Edits to a minibinder against Bcl-2-like protein 15

A helical methionine, touched by both helices of the starting binder, marked the site on Bcl-2-like protein 15 from Characiphysae. Nonpolar and charged residues surrounded it.

Target sequence: MAQKNFEHEISDILCCFFDEPYLDTDSPSDFDPVKIADQLRQLGDHYDETVIQPLMRDVQKAATDQASVAFTKSVDMLCRMWVAERPEVVPEKHLLKATMALSLYVKRNCPDLKNHVRGAIVNIINNRLSNWIMQQGGWEQVSSL

Starting 63-residue minibinder: NQLSDAEKELALRKLRRDFMKRLKEAARRVAAGDDDGDSGSYFDEMERMVDEFEDKLKKVLRQ

Structure prediction before any mutation:
């Protein structure tokens, strides 16, 4: 199923994003998760960490089994804020940017949270962004600025 | 009093600037460890500021 292949792509991209051991680098020639992960880090690095840091303090204070829910709420709040600020940008672009900005913050400042929020990251991308990503022409089209 | 397109654009830019200023001030308080006890969590404060911002934007766009 295309959806199951898409989840495997997300997993490969996130392994590269978080600098984890890359289990299988022999992907189809038209899928480059290292390049896509680099582009997603740039996309997430476009935001002012002073706004993000306090949101993540609340996620860090959450109980371990609630960190995924707290992360998702913080993504949604940041996304909601930027939709209001820049309504000319499609909501899916704001959602991807917010997801990657908070994920990058986890990578740099809260690596202990990584495994507790990975499921939320996969869930947001797979369930809320997959159709949009496919409609735009794939990962490289949506991960550029 | 109806606003011209130019007046709406000016008002929207001011609202965005004021919102970002308030948001960054709140973020700096939390980052400095200033425990103000009165407001609840930063998420709740941010939610209230976003609600207000959205309402002010809608009012400007209706004028």
């Amino acid at each position: 199923m295309a959806q199951k292949n898409f989840e495997h792509e997300i997993s490969d991209i996130l392994c590269c994003f978080f600098d984890e051991p890359y289990l299988d680098t022999d992907s189809p020639s038209d899928f480059d998760p290292v390049k896509i992960a680099d582009q997603l880090r740039q996309l997430g690095d476009h935001y002012d960490e002073t706004v993000i840091q306090p949101l993540m303090r609340d996620v860090q204070k959450a109980a371990t089994d609630q960190a995924s829910v707290a992360f998702t709420k913080s993504v949604d709040m940041l996304c909601r804020m930027w939709v209001a600020e820049r309504p000319e940008v499609v909501p899916e672009k704001h959602l991807l940017k917010a997801t990657m900005a908070l994920s990058l913050y986890v990578k740099r400042n809260c690596p202990d949270l990584k495994n507790h929020v990975r499921g939320a990251i996969v869930n947001i991308i797979n369930n809320r962004l997959s159709n949009w990503i496919m409609q735009q022409g794939g990962w490289e089209q949506v991960s550029s600025l | 009093n109806q606003l011209s397109d130019a007046e709406k654009e000016l008002a929207l830019r001011k609202l965005r600037r004021d919102f970002m200023k308030r948001l960054k001030e709140a973020a700096r308080r939390v980052a400095a460890g200033d425990d103000d006890g009165d407001s609840g969590s930063y998420f709740d404060e941010m939610e209230r500021m976003v609600d207000e911002f959205e309402d002010k934007l809608k009012k400007v766009l209706r004028q």

All structures, and all judgments of whether an edit strengthened, weakened or preserved binding, were computed rather than measured. Each mutant was made from, and compared with, the best sequence so far, called the working design. Residues belong to the binder unless assigned to the target.

(1) For predicted binding, changing phenylalanine 19 to valine, glycine 33 to glutamate, serine 41 to arginine and phenylalanine 43 to alanine was harmful. Phe19 had rested on target Met81, and Phe43 on target Lys73 and Met77. The mutant could not be placed reliably, so the cause remained unresolved.

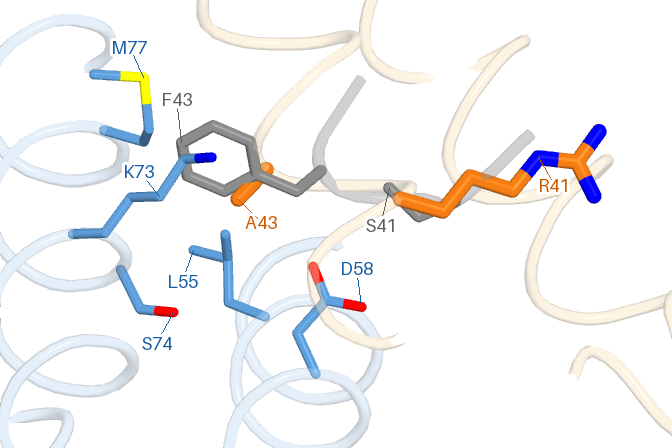
Phenylalanine 43 to alanine and serine 41 to arginine, with old side chains gray, new ones orange and target residues, including Asp58, Lys73 and Met77, blue. These views use one predicted model apiece and draw its polar contacts as dashes; some don't hold up in repeat predictions, and the text doesn't count them.

(2) For lysine 24 to tyrosine, predicted binding was lower. A salt bridge to target Asp48 became a hydrogen bond, and the ring lay against target Asp48, Thr50 and Val51. The added packing apparently did not repay the lost charge pairing.

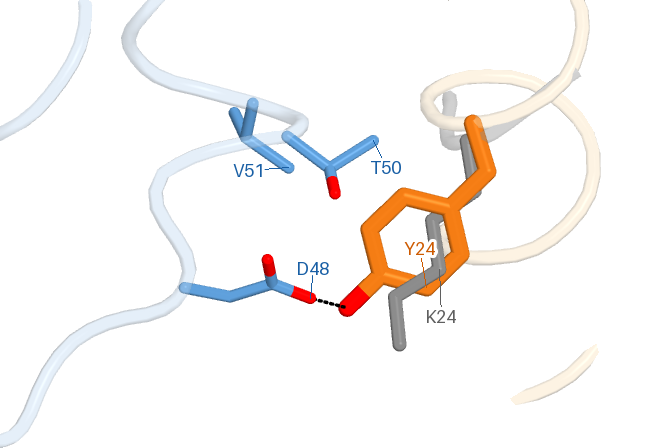
Lysine 24 to tyrosine, beside target Asp48, Thr50 and Val51.

(3) With leucine 23 to tyrosine, tyrosine 42 to arginine, phenylalanine 43 to tyrosine and glutamate 47 to leucine in place, the mutant was expected to bind far worse. No dependable complex emerged. Leu23 had covered target Val51, and Tyr42 target Pro54 and Leu55, a nonpolar patch that may have suited the more polar replacements poorly.

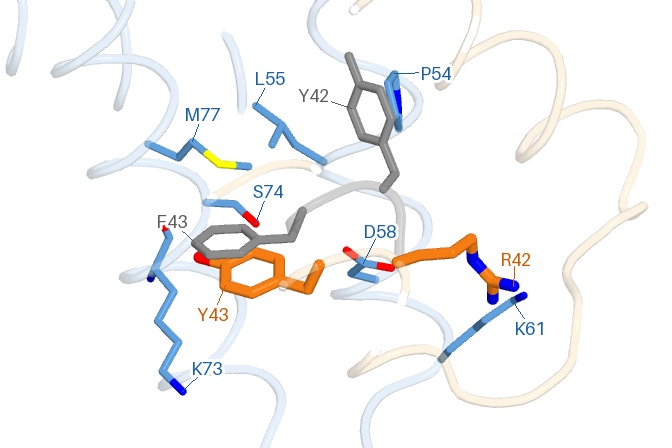
Phenylalanine 43 to tyrosine and tyrosine 42 to arginine, near target Pro54, Leu55 and Met77.

(4) For modelled binding, alanine 31 to leucine was inconsequential. Ala31 had grazed target Arg57, whereas leucine reached target Gln53 and Pro54. These contacts brought no clear benefit, and the edit was not kept.

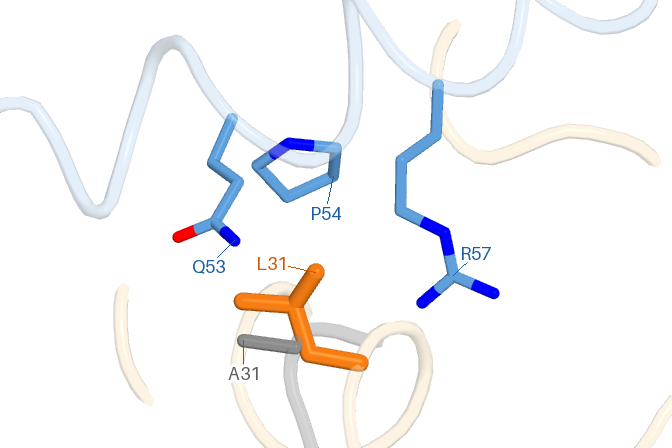
Alanine 31 to leucine, with target Gln53, Pro54 and Arg57.

(5) For arginine 16 to lysine, computed binding was higher. Both side chains leaned on target Glu85 from the first helix and hydrogen-bonded to its backbone, so the contacts did not explain the gain. Lys16 entered the working design.

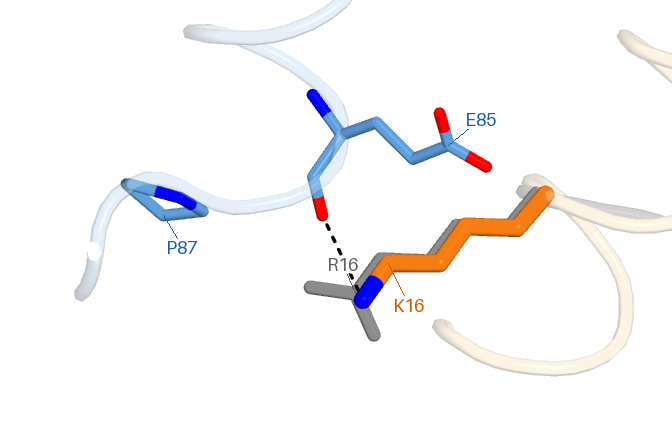
Arginine 16 to lysine, near target Glu85 and Pro87.

(6) Carrying valine 30 to histidine, tyrosine 42 to phenylalanine, glutamate 54 to aspartate and leucine 57 to valine, the mutant was predicted to bind worse. Position 30 stopped packing against target Pro54 and Arg57, and position 57 left target Ala84. Asp54 preserved the salt bridge to target Arg80. The lost packing may have outweighed gains such as Phe42 reaching target Val51.

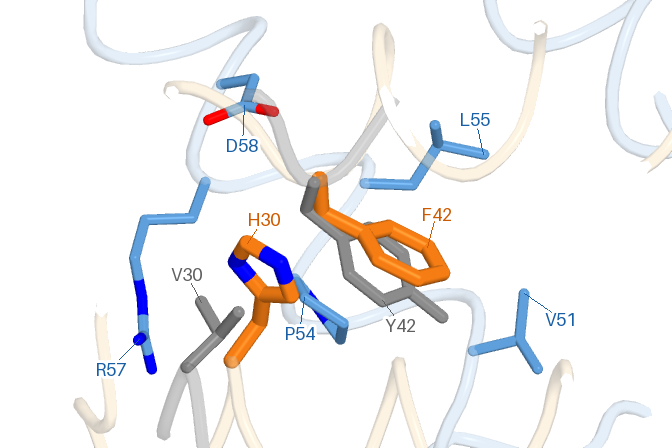
Tyrosine 42 to phenylalanine and valine 30 to histidine, with target Val51, Pro54 and Arg57.

(7) For predicted binding, phenylalanine 19 to histidine with alanine 27 to serine was very harmful. The original residues had met target Met81 and Pro54, respectively. Both edits added polarity opposite nonpolar surface, a plausible cost, although no trustworthy structure was obtained.

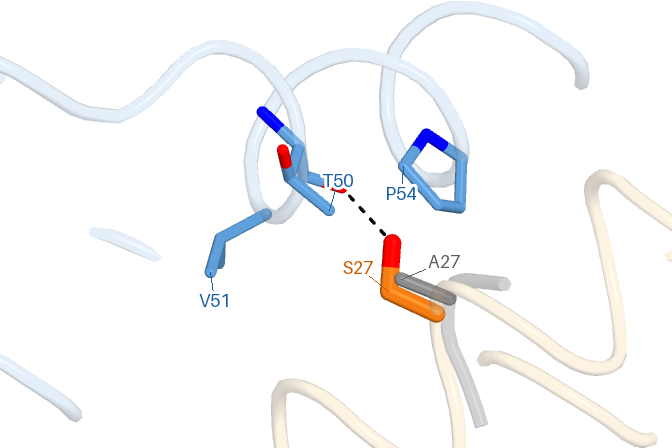
Alanine 27 to serine, beside target Thr50, Val51 and Pro54.

(8) For alanine 31 to glutamate, tyrosine 42 to isoleucine, valine 50 to lysine and phenylalanine 53 to tyrosine, expected binding was much lower. The bound arrangement was uncertain. Val50 had sat among target Met77, Arg80 and Met81, where lysine might have buried a charge beside a like charge, but no edit was isolated.

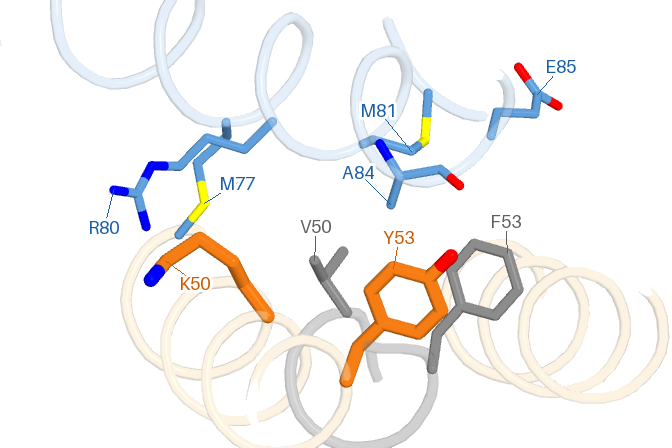
Valine 50 to lysine and phenylalanine 53 to tyrosine, near target Arg80, Met81 and Ala84.

(9) With alanine 31 to leucine and tyrosine 42 to phenylalanine in place, the mutant was predicted to bind better. Leu31 again met target Gln53 and Pro54. Phe42, on the second helix, kept target Pro54 and Leu55 and added Val51, while Met20, Phe43 and Met46 gained nonpolar contacts. Since Leu31 alone had been neutral, removing the hydroxyl probably helped against this hydrophobic patch, perhaps jointly with the leucine. Both edits were carried forward.

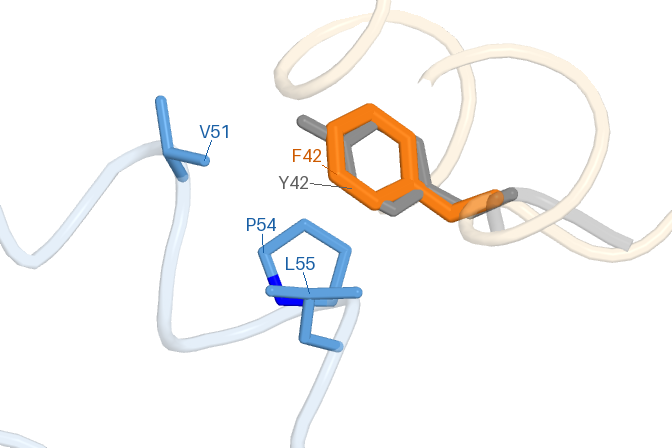
Tyrosine 42 to phenylalanine, with target Val51, Pro54 and Leu55.

(10) For computed binding, valine 50 to leucine was harmful. Leucine touched target Met77, Arg80 and Met81 just as valine had, but Phe53 lost target Glu85. The longer side chain may have displaced its neighbours in this background.

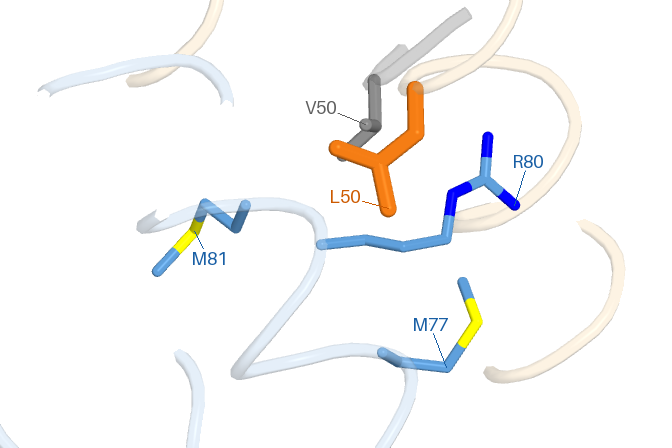
Valine 50 to leucine, among target Met77, Arg80 and Met81.

(11) For phenylalanine 43 to tryptophan with glutamate 47 to proline, predicted binding was far lower. Trp43 gave up target Leu55 but reached target Asp58, Val59 and Ala70 and hydrogen-bonded to target Ser74. Position 47 still touched target Met77. Proline lacks a backbone hydrogen-bond donor and plausibly destabilized the second helix, although the bulkier ring could also have contributed.

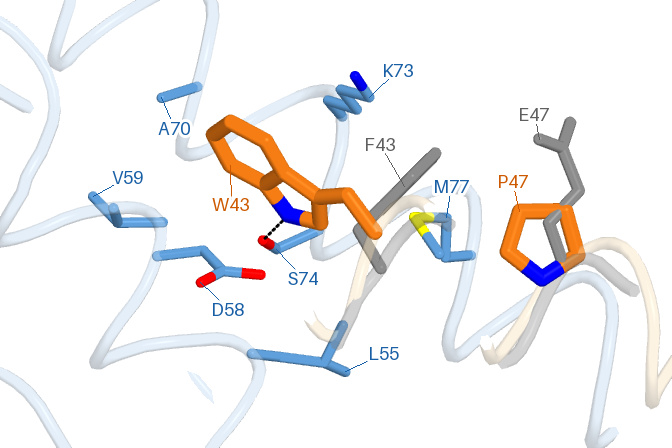
Phenylalanine 43 to tryptophan and glutamate 47 to proline, near target Asp58, Ser74 and Met77.

(12) Given lysine 24 to asparagine, aspartate 34 to glutamate, aspartate 38 to glutamate and valine 50 to leucine, the mutant was expected to bind worse. Salt bridges from Lys24 to target Asp48 and from loop residue Asp34 to target Arg57 disappeared. Either loss could have mattered, but Leu50 had already been unfavorable alone.

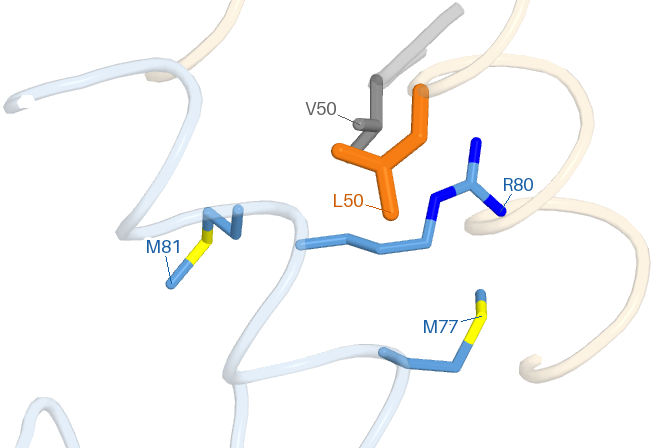
Valine 50 to leucine, facing target Met77, Arg80 and Met81.

(13) For modelled binding, alanine 27 to leucine with leucine 31 to tyrosine was severely harmful. Position 27 shifted from target Thr50 to Val51, and position 31 left target Gln53 and Pro54 for Thr50. Met20 and Leu23 lost contacts and Lys24 lost its salt bridge, suggesting that the added bulk pushed the first helix out of place.

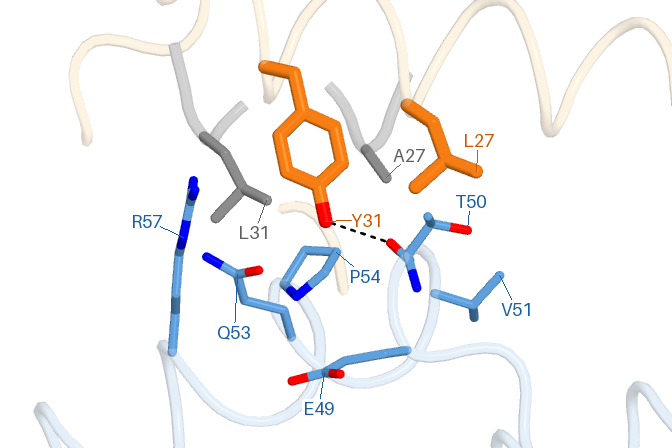
Leucine 31 to tyrosine and alanine 27 to leucine, with target Thr50, Val51 and Pro54.

(14) For phenylalanine 42 to isoleucine, computed binding was much lower. Isoleucine retained target Pro54 and met Asp58 but lost target Val51 and Leu55. Met20, Ala27 and Leu31 also shed contacts. A shorter, branched side chain apparently could not span the patch that the ring had covered.

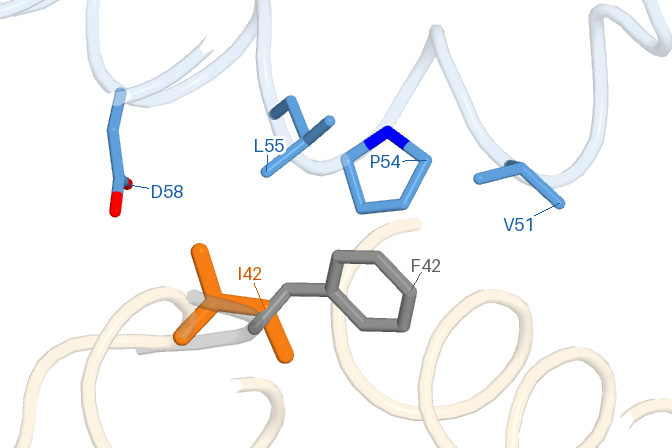
Phenylalanine 42 to isoleucine, beside target Val51, Pro54, Leu55 and Asp58.

(15) With leucine 23 to isoleucine, alanine 27 to tyrosine, aspartate 38 to arginine and serine 41 to arginine in place, the mutant was predicted to bind worse. Tyr27 spread over target Val51, Pro54 and Met81. Meanwhile, position 23 lost target Val51, Phe19 and Met20 lost target Met81, and the Lys24 salt bridge broke. Bulk at position 27 may again have crowded out neighbours.

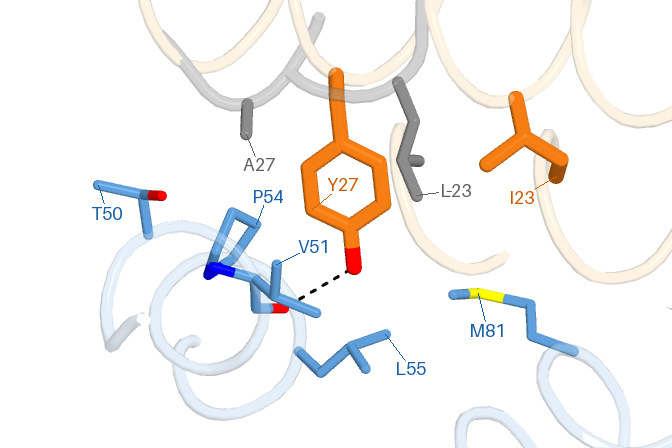
Alanine 27 to tyrosine and leucine 23 to isoleucine, near target Val51, Pro54 and Met81.

(16) For predicted binding, changing phenylalanine 19 to leucine, serine 41 to threonine, phenylalanine 43 to alanine and valine 50 to leucine was beneficial. Thr41, in the loop, settled against target Asp58, whose contact with Ser41 had been marginal. Asp44 gained a salt bridge to target Lys73, and Met20 reached target Ala84 and Glu85. Positions 19, 43 and 50 all surrendered nonpolar contacts. Because Leu50 alone had been harmful, the gain probably reflected a combined repacking. All four edits joined the working design.

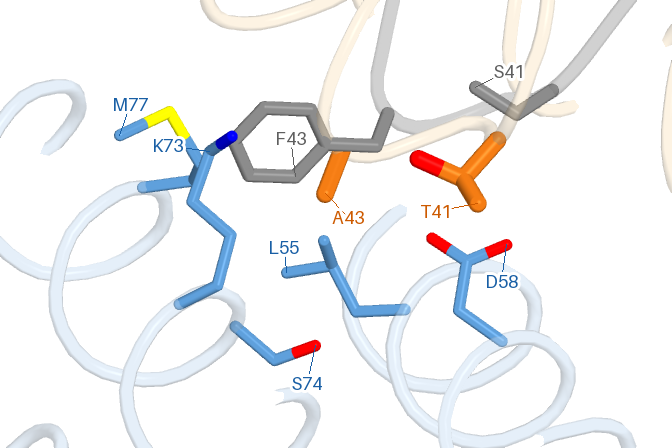
Phenylalanine 43 to alanine and serine 41 to threonine, with target Asp58, Lys73 and Met77.

(17) For leucine 19 to tyrosine with aspartate 51 to alanine, expected binding was lower. Leu19 had only brushed target Ala84, and Tyr19 found no stable partner. Ala51 could not keep the salt bridge to target Arg80, and Phe42 lost target Val51. The missing charge pair was a likely cause, though it was not tested separately.

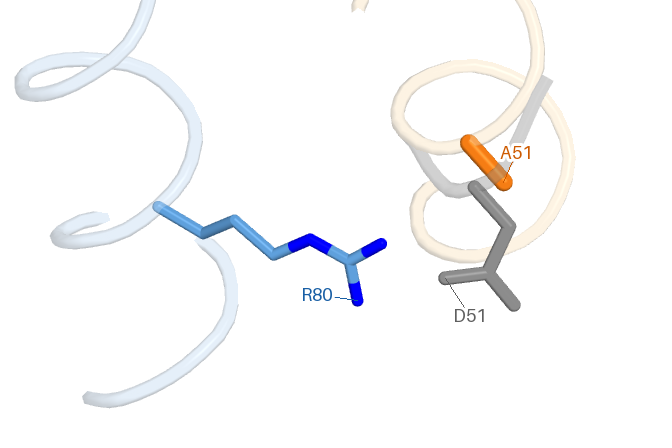
Aspartate 51 to alanine, opposite target Arg80.

Mutant 16 was the best design overall and was predicted to bind far better than the start. It carried Lys16, Leu19, Leu31, Thr41, Phe42, Ala43 and Leu50.

Final sequence: NQLSDAEKELALRKLKRDLMKRLKEAARRVLAGDDDGDSGTFADEMERMLDEFEDKLKKVLRQ

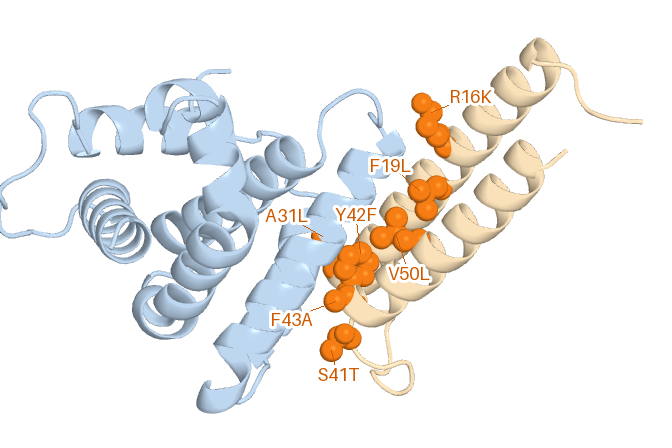
The final complex, with the target pale blue, the binder pale orange and side chains that differ from the start as orange spheres.

The predictions favored nonpolar cover for target Val51, Pro54, Leu55, Met77 and Met81, supplied by Phe42 and Met46 together with Met20, Leu23, Val30 and Leu31. Position 42 did best with a plain aromatic ring, and position 16 with lysine rather than arginine. Position 27 appeared to need a small nonpolar side chain, although it was never edited alone. Acidic residues on the second helix complemented the target's positive charges, with Asp44 and Glu47 pairing with target Lys73, and Asp51 and Glu54 with target Arg80. Ala43 and Leu50 were favored only in combination with Leu19 and Thr41.

The predictions disfavored isoleucine at position 42 and tyrosine at position 24. With less certainty, because the edits came in groups, they also argued against bulk at position 27, proline within the second helix, polar groups facing the nonpolar surface, and the removal of salt bridges.